# Side-chain replacements in a minibinder against an OmpR/PhoB-type domain

The target is an OmpR/PhoB-type domain-containing protein from Bacillales.

Target sequence: MYLDKDCYLDVSQEVLVKRGLRIHFSRIQFRILERLAQDICRPVSSEEIIAYAWGPHSLVSKDELYVYINRIRNRLEDNPKKPKYLLSVRGYGYILFQRVKDTDLLKKH

Starting minibinder: GEEKRRIIEKAIEELKENGASPKEAKNIYEAMMIILNEEDVGKLGSVDLSSVEAVVDFLEKVAYEQ

Predicted structure:
């Protein structure tokens, strides 16, 4: 799954390939990314992300999720302080944006 | 409300006409419904709806500013 021309998420191998470099995440970090990627470009609630990453009976807070989101951004984003792919949706959860899907999607014909 | 939904539906139909896949259009519809308030929906008229990239940029900007 390409997030951009030089950034793709290999869900089956659990790695990010960014500018040709393989970037590994912790298991929890990768599960968060995986859940968001299942609904790429669609917001996923914090509760749903937590249940997927830590399990449906987890006591993990939204504040702890925020810590993991920031760790993911540090590896995923060119500028973690101005994210382009992994954004917060205030009062709801998070969204993973895809900037480029296939080159032909942006061209009619 | 209902006017917001109608405006978003029209934008999504235009994206589909310009080549957005059914899954892509559904996901962007849901994103618009969740992210955009009534004021932001009014700004859709200035967004290049022939470009999924332009729509994603708009949604990113609105989400970041909130």
């Amino acid at each position: 799954m390409y997030l951009d021309k030089d950034c793709y998420l290999d869900v089956s191998q659990e790695v990010l390939v960014k500018r040709g470099l393989r970037i590994h995440f912790s298991r929890i970090q990768f599960r968060i990314l995986e859940r968001l990627a299942q609904d790429i470009c669609r917001p996923v609630s914090s509760e749903e992300i937590i249940a997927y990453a830590w399990g449906p009976h987890s006591l993990v807070s939204k504040d702890e999720l925020y810590v993991y989101i920031n760790r993911i951004r540090n590896r995923l984003e060119d500028n973690p302080k101005k994210p382009k792919y992994l954004l917060s949706v205030r009062g709801y959860g998070y969204i993973l944006f895809q900037r480029v899907k296939d080159t032909d999607l942006l061209k009619k014909h | 409300g209902e006017e917001k939904r109608r405006i978003i539906e029209k934008a999504i139909e235009e994206l589909k006409e310009n080549g957005a896949s059914p899954k892509e259009a559904k996901n962007i519809y849901e994103a618009m419904m969740i992210i955009l308030n009534e004021e932001d929906v009014g700004k859709l008229g200035s967004v290049d709806l022939s470009s999924v990239e332009a729509v994603v940029d708009f949604l990113e900007k609105v989400a970041y500013e909130q």

All structures here are computer models, and the effects on binding are predicted from them rather than measured.

## A31F/I34Y

The first mutant, A31F/I34Y, gives a predicted loss. In helix 2 of the starting binder, Ala31 rests on target Pro43, and Ile34 lies against target Pro43 and Tyr92. With both aromatic rings in place, the binder cannot be docked reliably. Crowding around the proline is a reasonable guess, though this mutant cannot separate the two replacements.

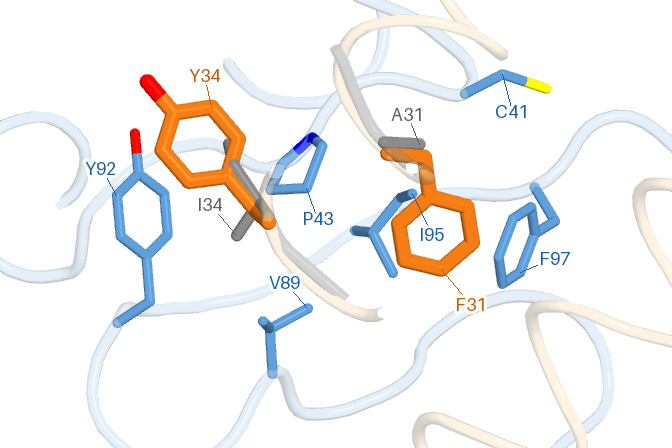
A31F/I34Y laid onto the earlier pose near target Pro43 and Tyr92, with old side chains gray, new ones orange and target residues blue. In every panel, a dashed line is a polar contact in that particular model; some don't hold up in repeat predictions, and the text doesn't count them.

## Y64N

Y64N brings a large predicted gain and becomes the best design so far. The binder's Tyr64, in helix 4, only grazes target Lys81, Lys82, Pro83 and Leu87. Asparagine hydrogen-bonds to the Pro83 backbone and sits against Leu87. Binder Ala63 now meets Leu87 too, and binder Gln66 adds a hydrogen bond to the backbone of target Arg90. The short amide probably lets this end of the helix settle closer.

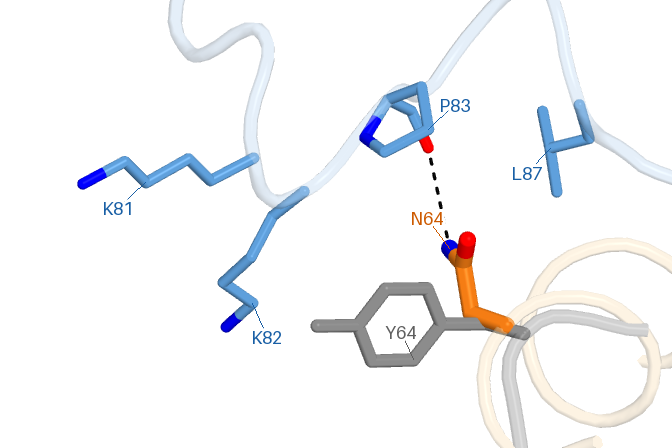
Y64N beside target Lys81, Lys82, Pro83 and Leu87.

## A63L

Next door, A63L causes a large predicted loss. Binder Ala63 was touching target Leu87, and the leucine mutant has no dependable binding pose. Leucine suits a hydrophobic partner chemically, but a methyl group may be all that fits here.

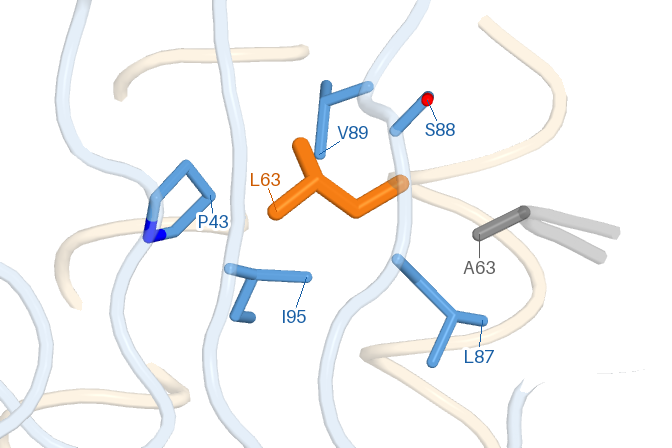
A63L laid onto the earlier pose, with target Leu87, Val89 and Ile95.

## A31K

The predicted loss from A31K is also large. The binder's small contact with target Pro43 gives way to a long, charged side chain, and no convincing complex emerges. Lysine would likely be both cramped and poorly solvated against this nonpolar patch.

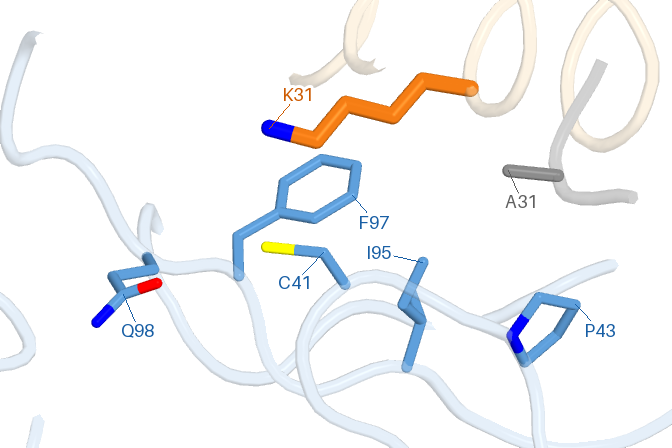
A31K with target Cys41, Pro43, Ile95 and Phe97.

## I35F/Q66L

Together, I35F/Q66L produce a large predicted loss. Binder Ile35 had rested on target Pro43 and Val89, while the terminal Gln66 hydrogen-bonded with target Arg90. The mutant's placement is uncertain. Phenylalanine may be too bulky, and leucine cannot make side-chain hydrogen bonds, so either could be responsible.

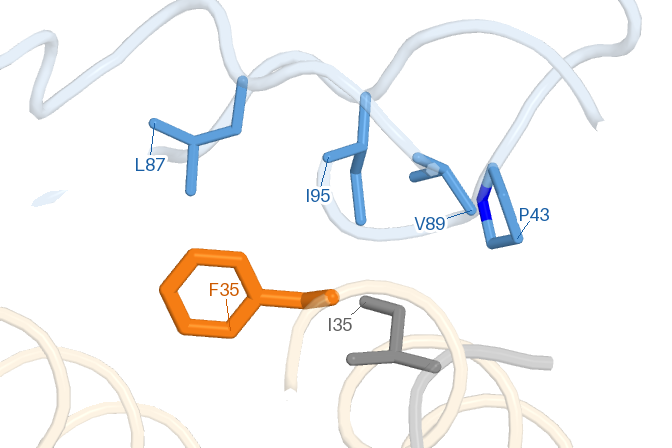
I35F among target Pro43, Leu87, Val89 and Ile95.

## I34Y

On its own, I34Y registers a predicted loss. Tyrosine still reaches target Pro43 and Tyr92, but packing disappears elsewhere: binder Ile35 on target Pro43, binder Glu60 on target Arg99, and binder Asn64 on target Leu87. The larger ring seems to keep its own partners by nudging both helices out of position.

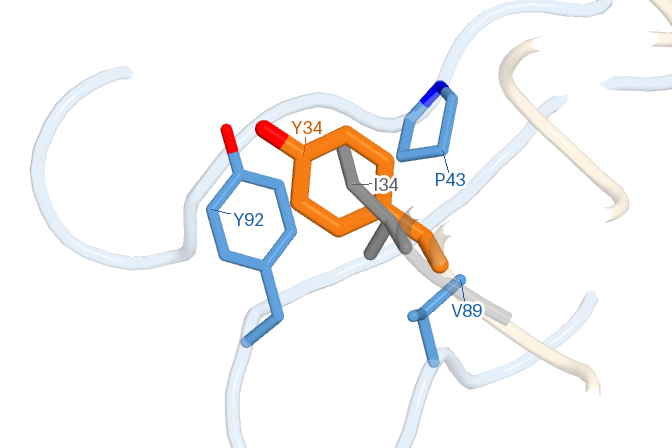
I34Y next to target Pro43, Val89 and Tyr92.

## V52Q

V52Q yields a predicted gain and is carried forward with Y64N. At this helix 4 position, valine and glutamine both lean on target Lys101, and binder Glu60 loses its packing against target Arg99. A polar amide may be comfortable beside a lysine, but the contacts do not explain the gain.

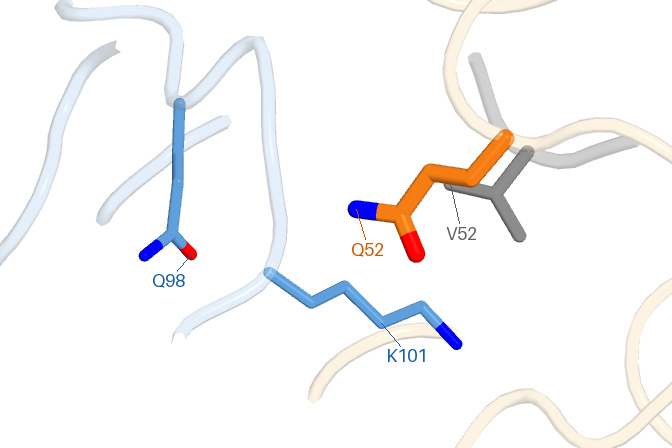
V52Q near target Gln98 and Lys101.

## N27Y/I35Q

A large predicted loss follows N27Y/I35Q. In helix 2, binder Asn27 had hydrogen-bonded to the backbone of target Ile40 and touched Arg42, while binder Ile35 covered target Pro43 and Val89. The mutant finds no well-defined pose. Tyrosine probably cannot reproduce the short amide's geometry, and glutamine brings a polar group to a hydrophobic spot; their shares of the loss are unknown.

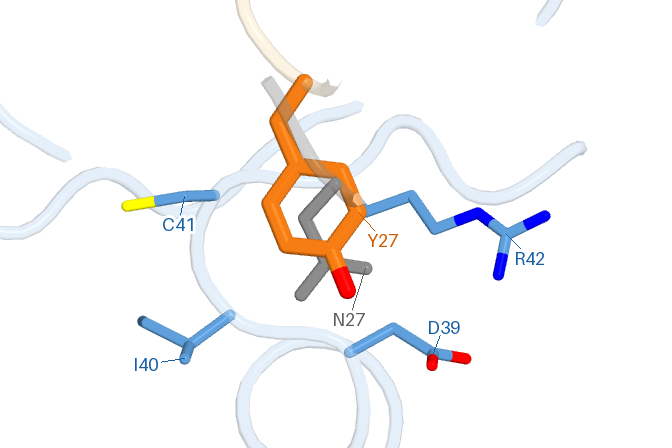
N27Y with target Asp39, Ile40, Cys41 and Arg42.

## L15M/D40Q

L15M/D40Q comes out as a predicted gain, and both replacements stay. Binder positions 15 and 40, in helices 1 and 3, have no persistent contact with the target before or after. At the interface, the backbone of binder Gln66 loses its hydrogen bond to target Arg90, which hardly accounts for a gain. An effect on the binder's own fold is possible.

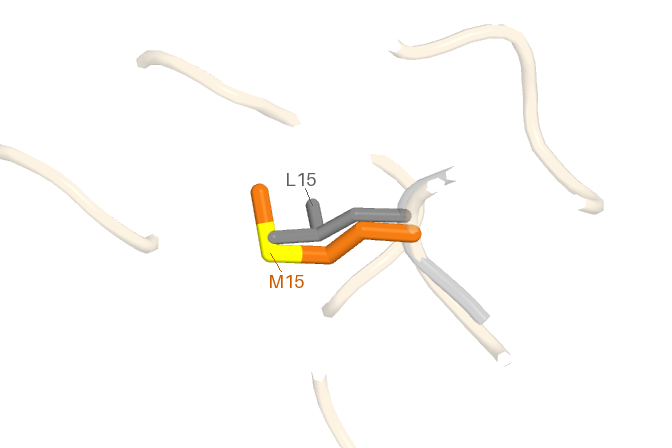
L15M, with no target residue close enough to be drawn.

## Q52V/N64Y

Restoring two starting residues with Q52V/N64Y leads to a large predicted loss. Binder Val52 does not hold the contact that glutamine had with target Lys101. Binder Tyr64 lies on target Lys82 and Pro83, giving up the Pro83 backbone hydrogen bond and the Leu87 contact. This agrees with the earlier single replacements at both sites.

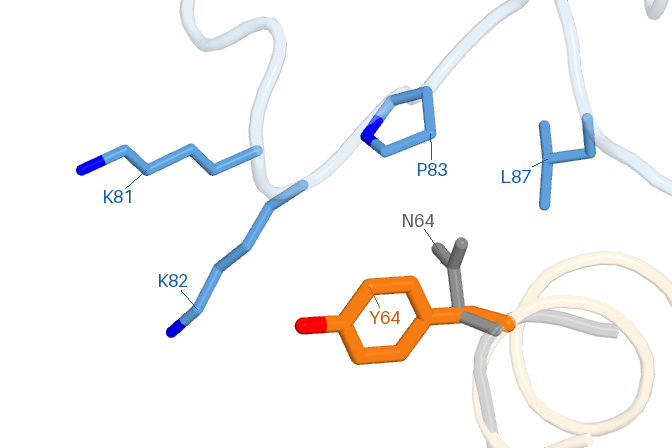
N64Y beside target Lys81, Lys82, Pro83 and Leu87.

## E30S/Q52L

With E30S/Q52L there is a predicted gain, making this the best design so far. Binder Ser30 still touches target Arg42, although the glutamate's salt bridge is gone. Binder Leu52 keeps target Lys101 and adds Arg99, plausibly because the aliphatic stems of these basic residues offer leucine a nonpolar surface.

Binder Ile28 also picks up target Cys41, and binder Glu53 meets target Arg99, while binder Lys26 comes near the like-charged target Arg42. Broader packing may outweigh the electrostatic costs, but neither replacement can take the credit alone.

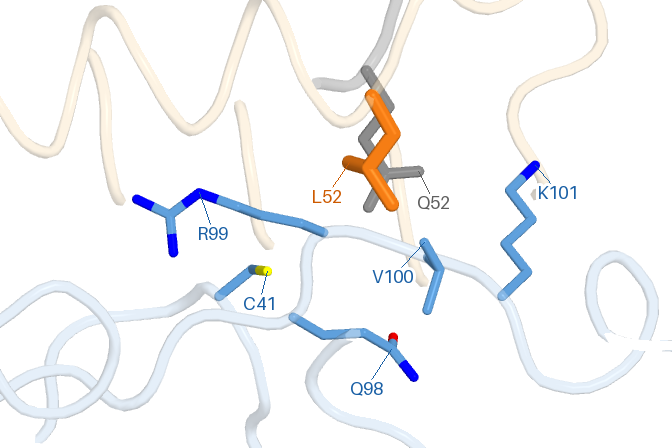
Q52L with target Gln98, Arg99, Val100 and Lys101.

## N64Y

N64Y, now by itself, shows a predicted loss. Again the binder's tyrosine rests on target Lys82 and Pro83, without asparagine's backbone hydrogen bond or Leu87 contact. Binder Ser30 gains a hydrogen bond to target Arg42, but binder Leu52 and Glu53 stop packing against target Arg99. Position 64 therefore appears to influence how the whole of helix 4 lies.

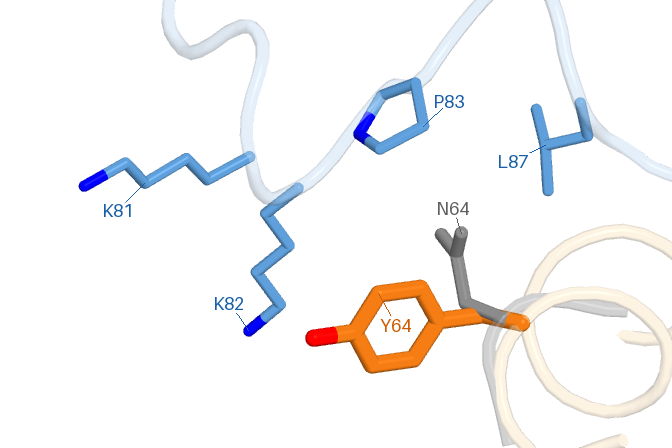
N64Y and the surrounding target Lys81, Lys82, Pro83 and Leu87.

## V56M

V56M incurs a large predicted loss. Binder Val56, midway along helix 4, contacts target Phe97 and Arg99, whereas methionine keeps only Phe97. The salt bridge from binder Glu24 to target Lys101 goes, as do the contacts of binder Ile28 with target Cys41 and binder Leu52 with target Arg99. New packing by binder Asn27 on target Cys41 and binder Asn64 on target Pro83 evidently does not compensate. The longer side chain may act as a wedge where compact valine fitted.

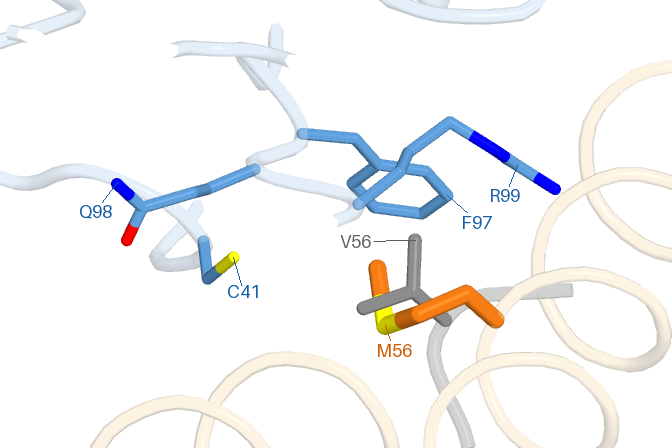
V56M near target Cys41, Phe97, Gln98 and Arg99.

## A31E/I34M

For A31E/I34M, the result is a large predicted loss. Binder Ala31 and Ile34 had shared target Pro43, with Ile34 also on target Tyr92, and the mutant cannot be placed with confidence. Methionine's part is unresolved. However, aromatic, basic and acidic replacements of Ala31 have all coincided with an uncertain pose, which suggests a limit on size.

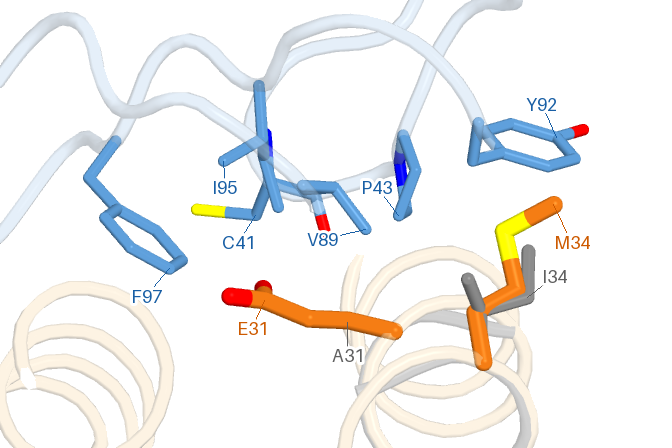
A31E/I34M laid onto the earlier pose, with target Pro43, Tyr92, Ile95 and Phe97.

## L52A/E60R

L52A/E60R ends in a large predicted loss. Binder Ala52 lacks leucine's steady contacts with target Arg99 and Lys101. Binder Arg60 retains target Leu87 and Phe97 and hydrogen-bonds to the Lys84 backbone, but forfeits glutamate's salt bridge to Arg99. Binder Glu53 switches from packing on that arginine to a salt bridge with it, and binder Val56 loses touch with it. Despite some new helix 2 contacts, the two replacements together probably loosen the fit around target Arg99.

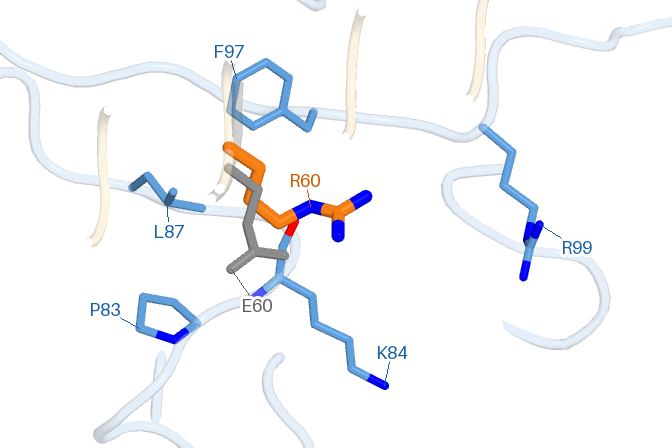
E60R among target Lys84, Leu87, Phe97 and Arg99.

## I34L

I34L delivers a predicted gain and is kept. Binder Leu34 lies against target Pro43 and Tyr92, just as isoleucine did, so the contacts offer no explanation. Moving the branch point may improve the fit without adding tyrosine's bulk.

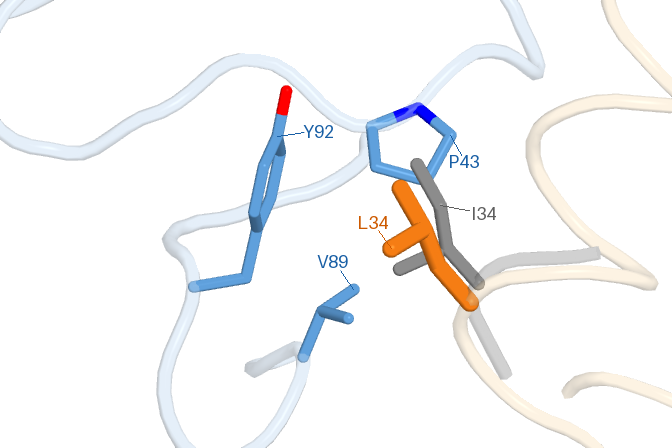
I34L beside target Pro43, Val89 and Tyr92.

## The final design and what the target favors

The best design overall carries L15M/E30S/I34L/D40Q/V52L/Y64N, a large predicted gain over the start.

Final sequence: GEEKRRIIEKAIEEMKENGASPKEAKNIYSAMMLILNEEQVGKLGSVDLSSLEAVVDFLEKVANEQ

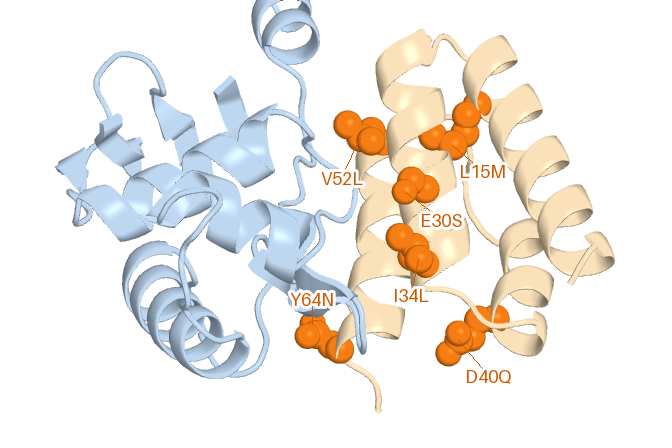
The final complex, with the target pale blue, the binder pale orange and side chains that differ from the start as orange spheres.

The predictions favor a binder whose helices 2 and 4 lie close against the target. On helix 2, they favor alanine at 31 and aliphatic residues at 34 and 35, over target Pro43, Val89 and Tyr92, with leucine the best tried at 34. Binder Asn27 supplies a hydrogen bond to the target's Ile40 backbone, although neither it nor Ile35 was replaced alone.

On helix 4, they favor compact Val56 against target Phe97 and Arg99, small Ala63 against target Leu87, and Asn64 bonded to the backbone of target Pro83. The target's basic patch takes both packing and opposite charge: binder Leu52 lies along Arg99 and Lys101, binder Asp57 and Glu60 pair with Arg99, and binder Glu24 pairs with Lys101. The salt bridge to target Arg42 appears dispensable, at least alongside Q52L.

The predictions disfavor larger side chains at binder positions 31, 56 and 63, and tyrosine at 34 or 64. They also disfavor trimming position 52 while reversing the charge at 60.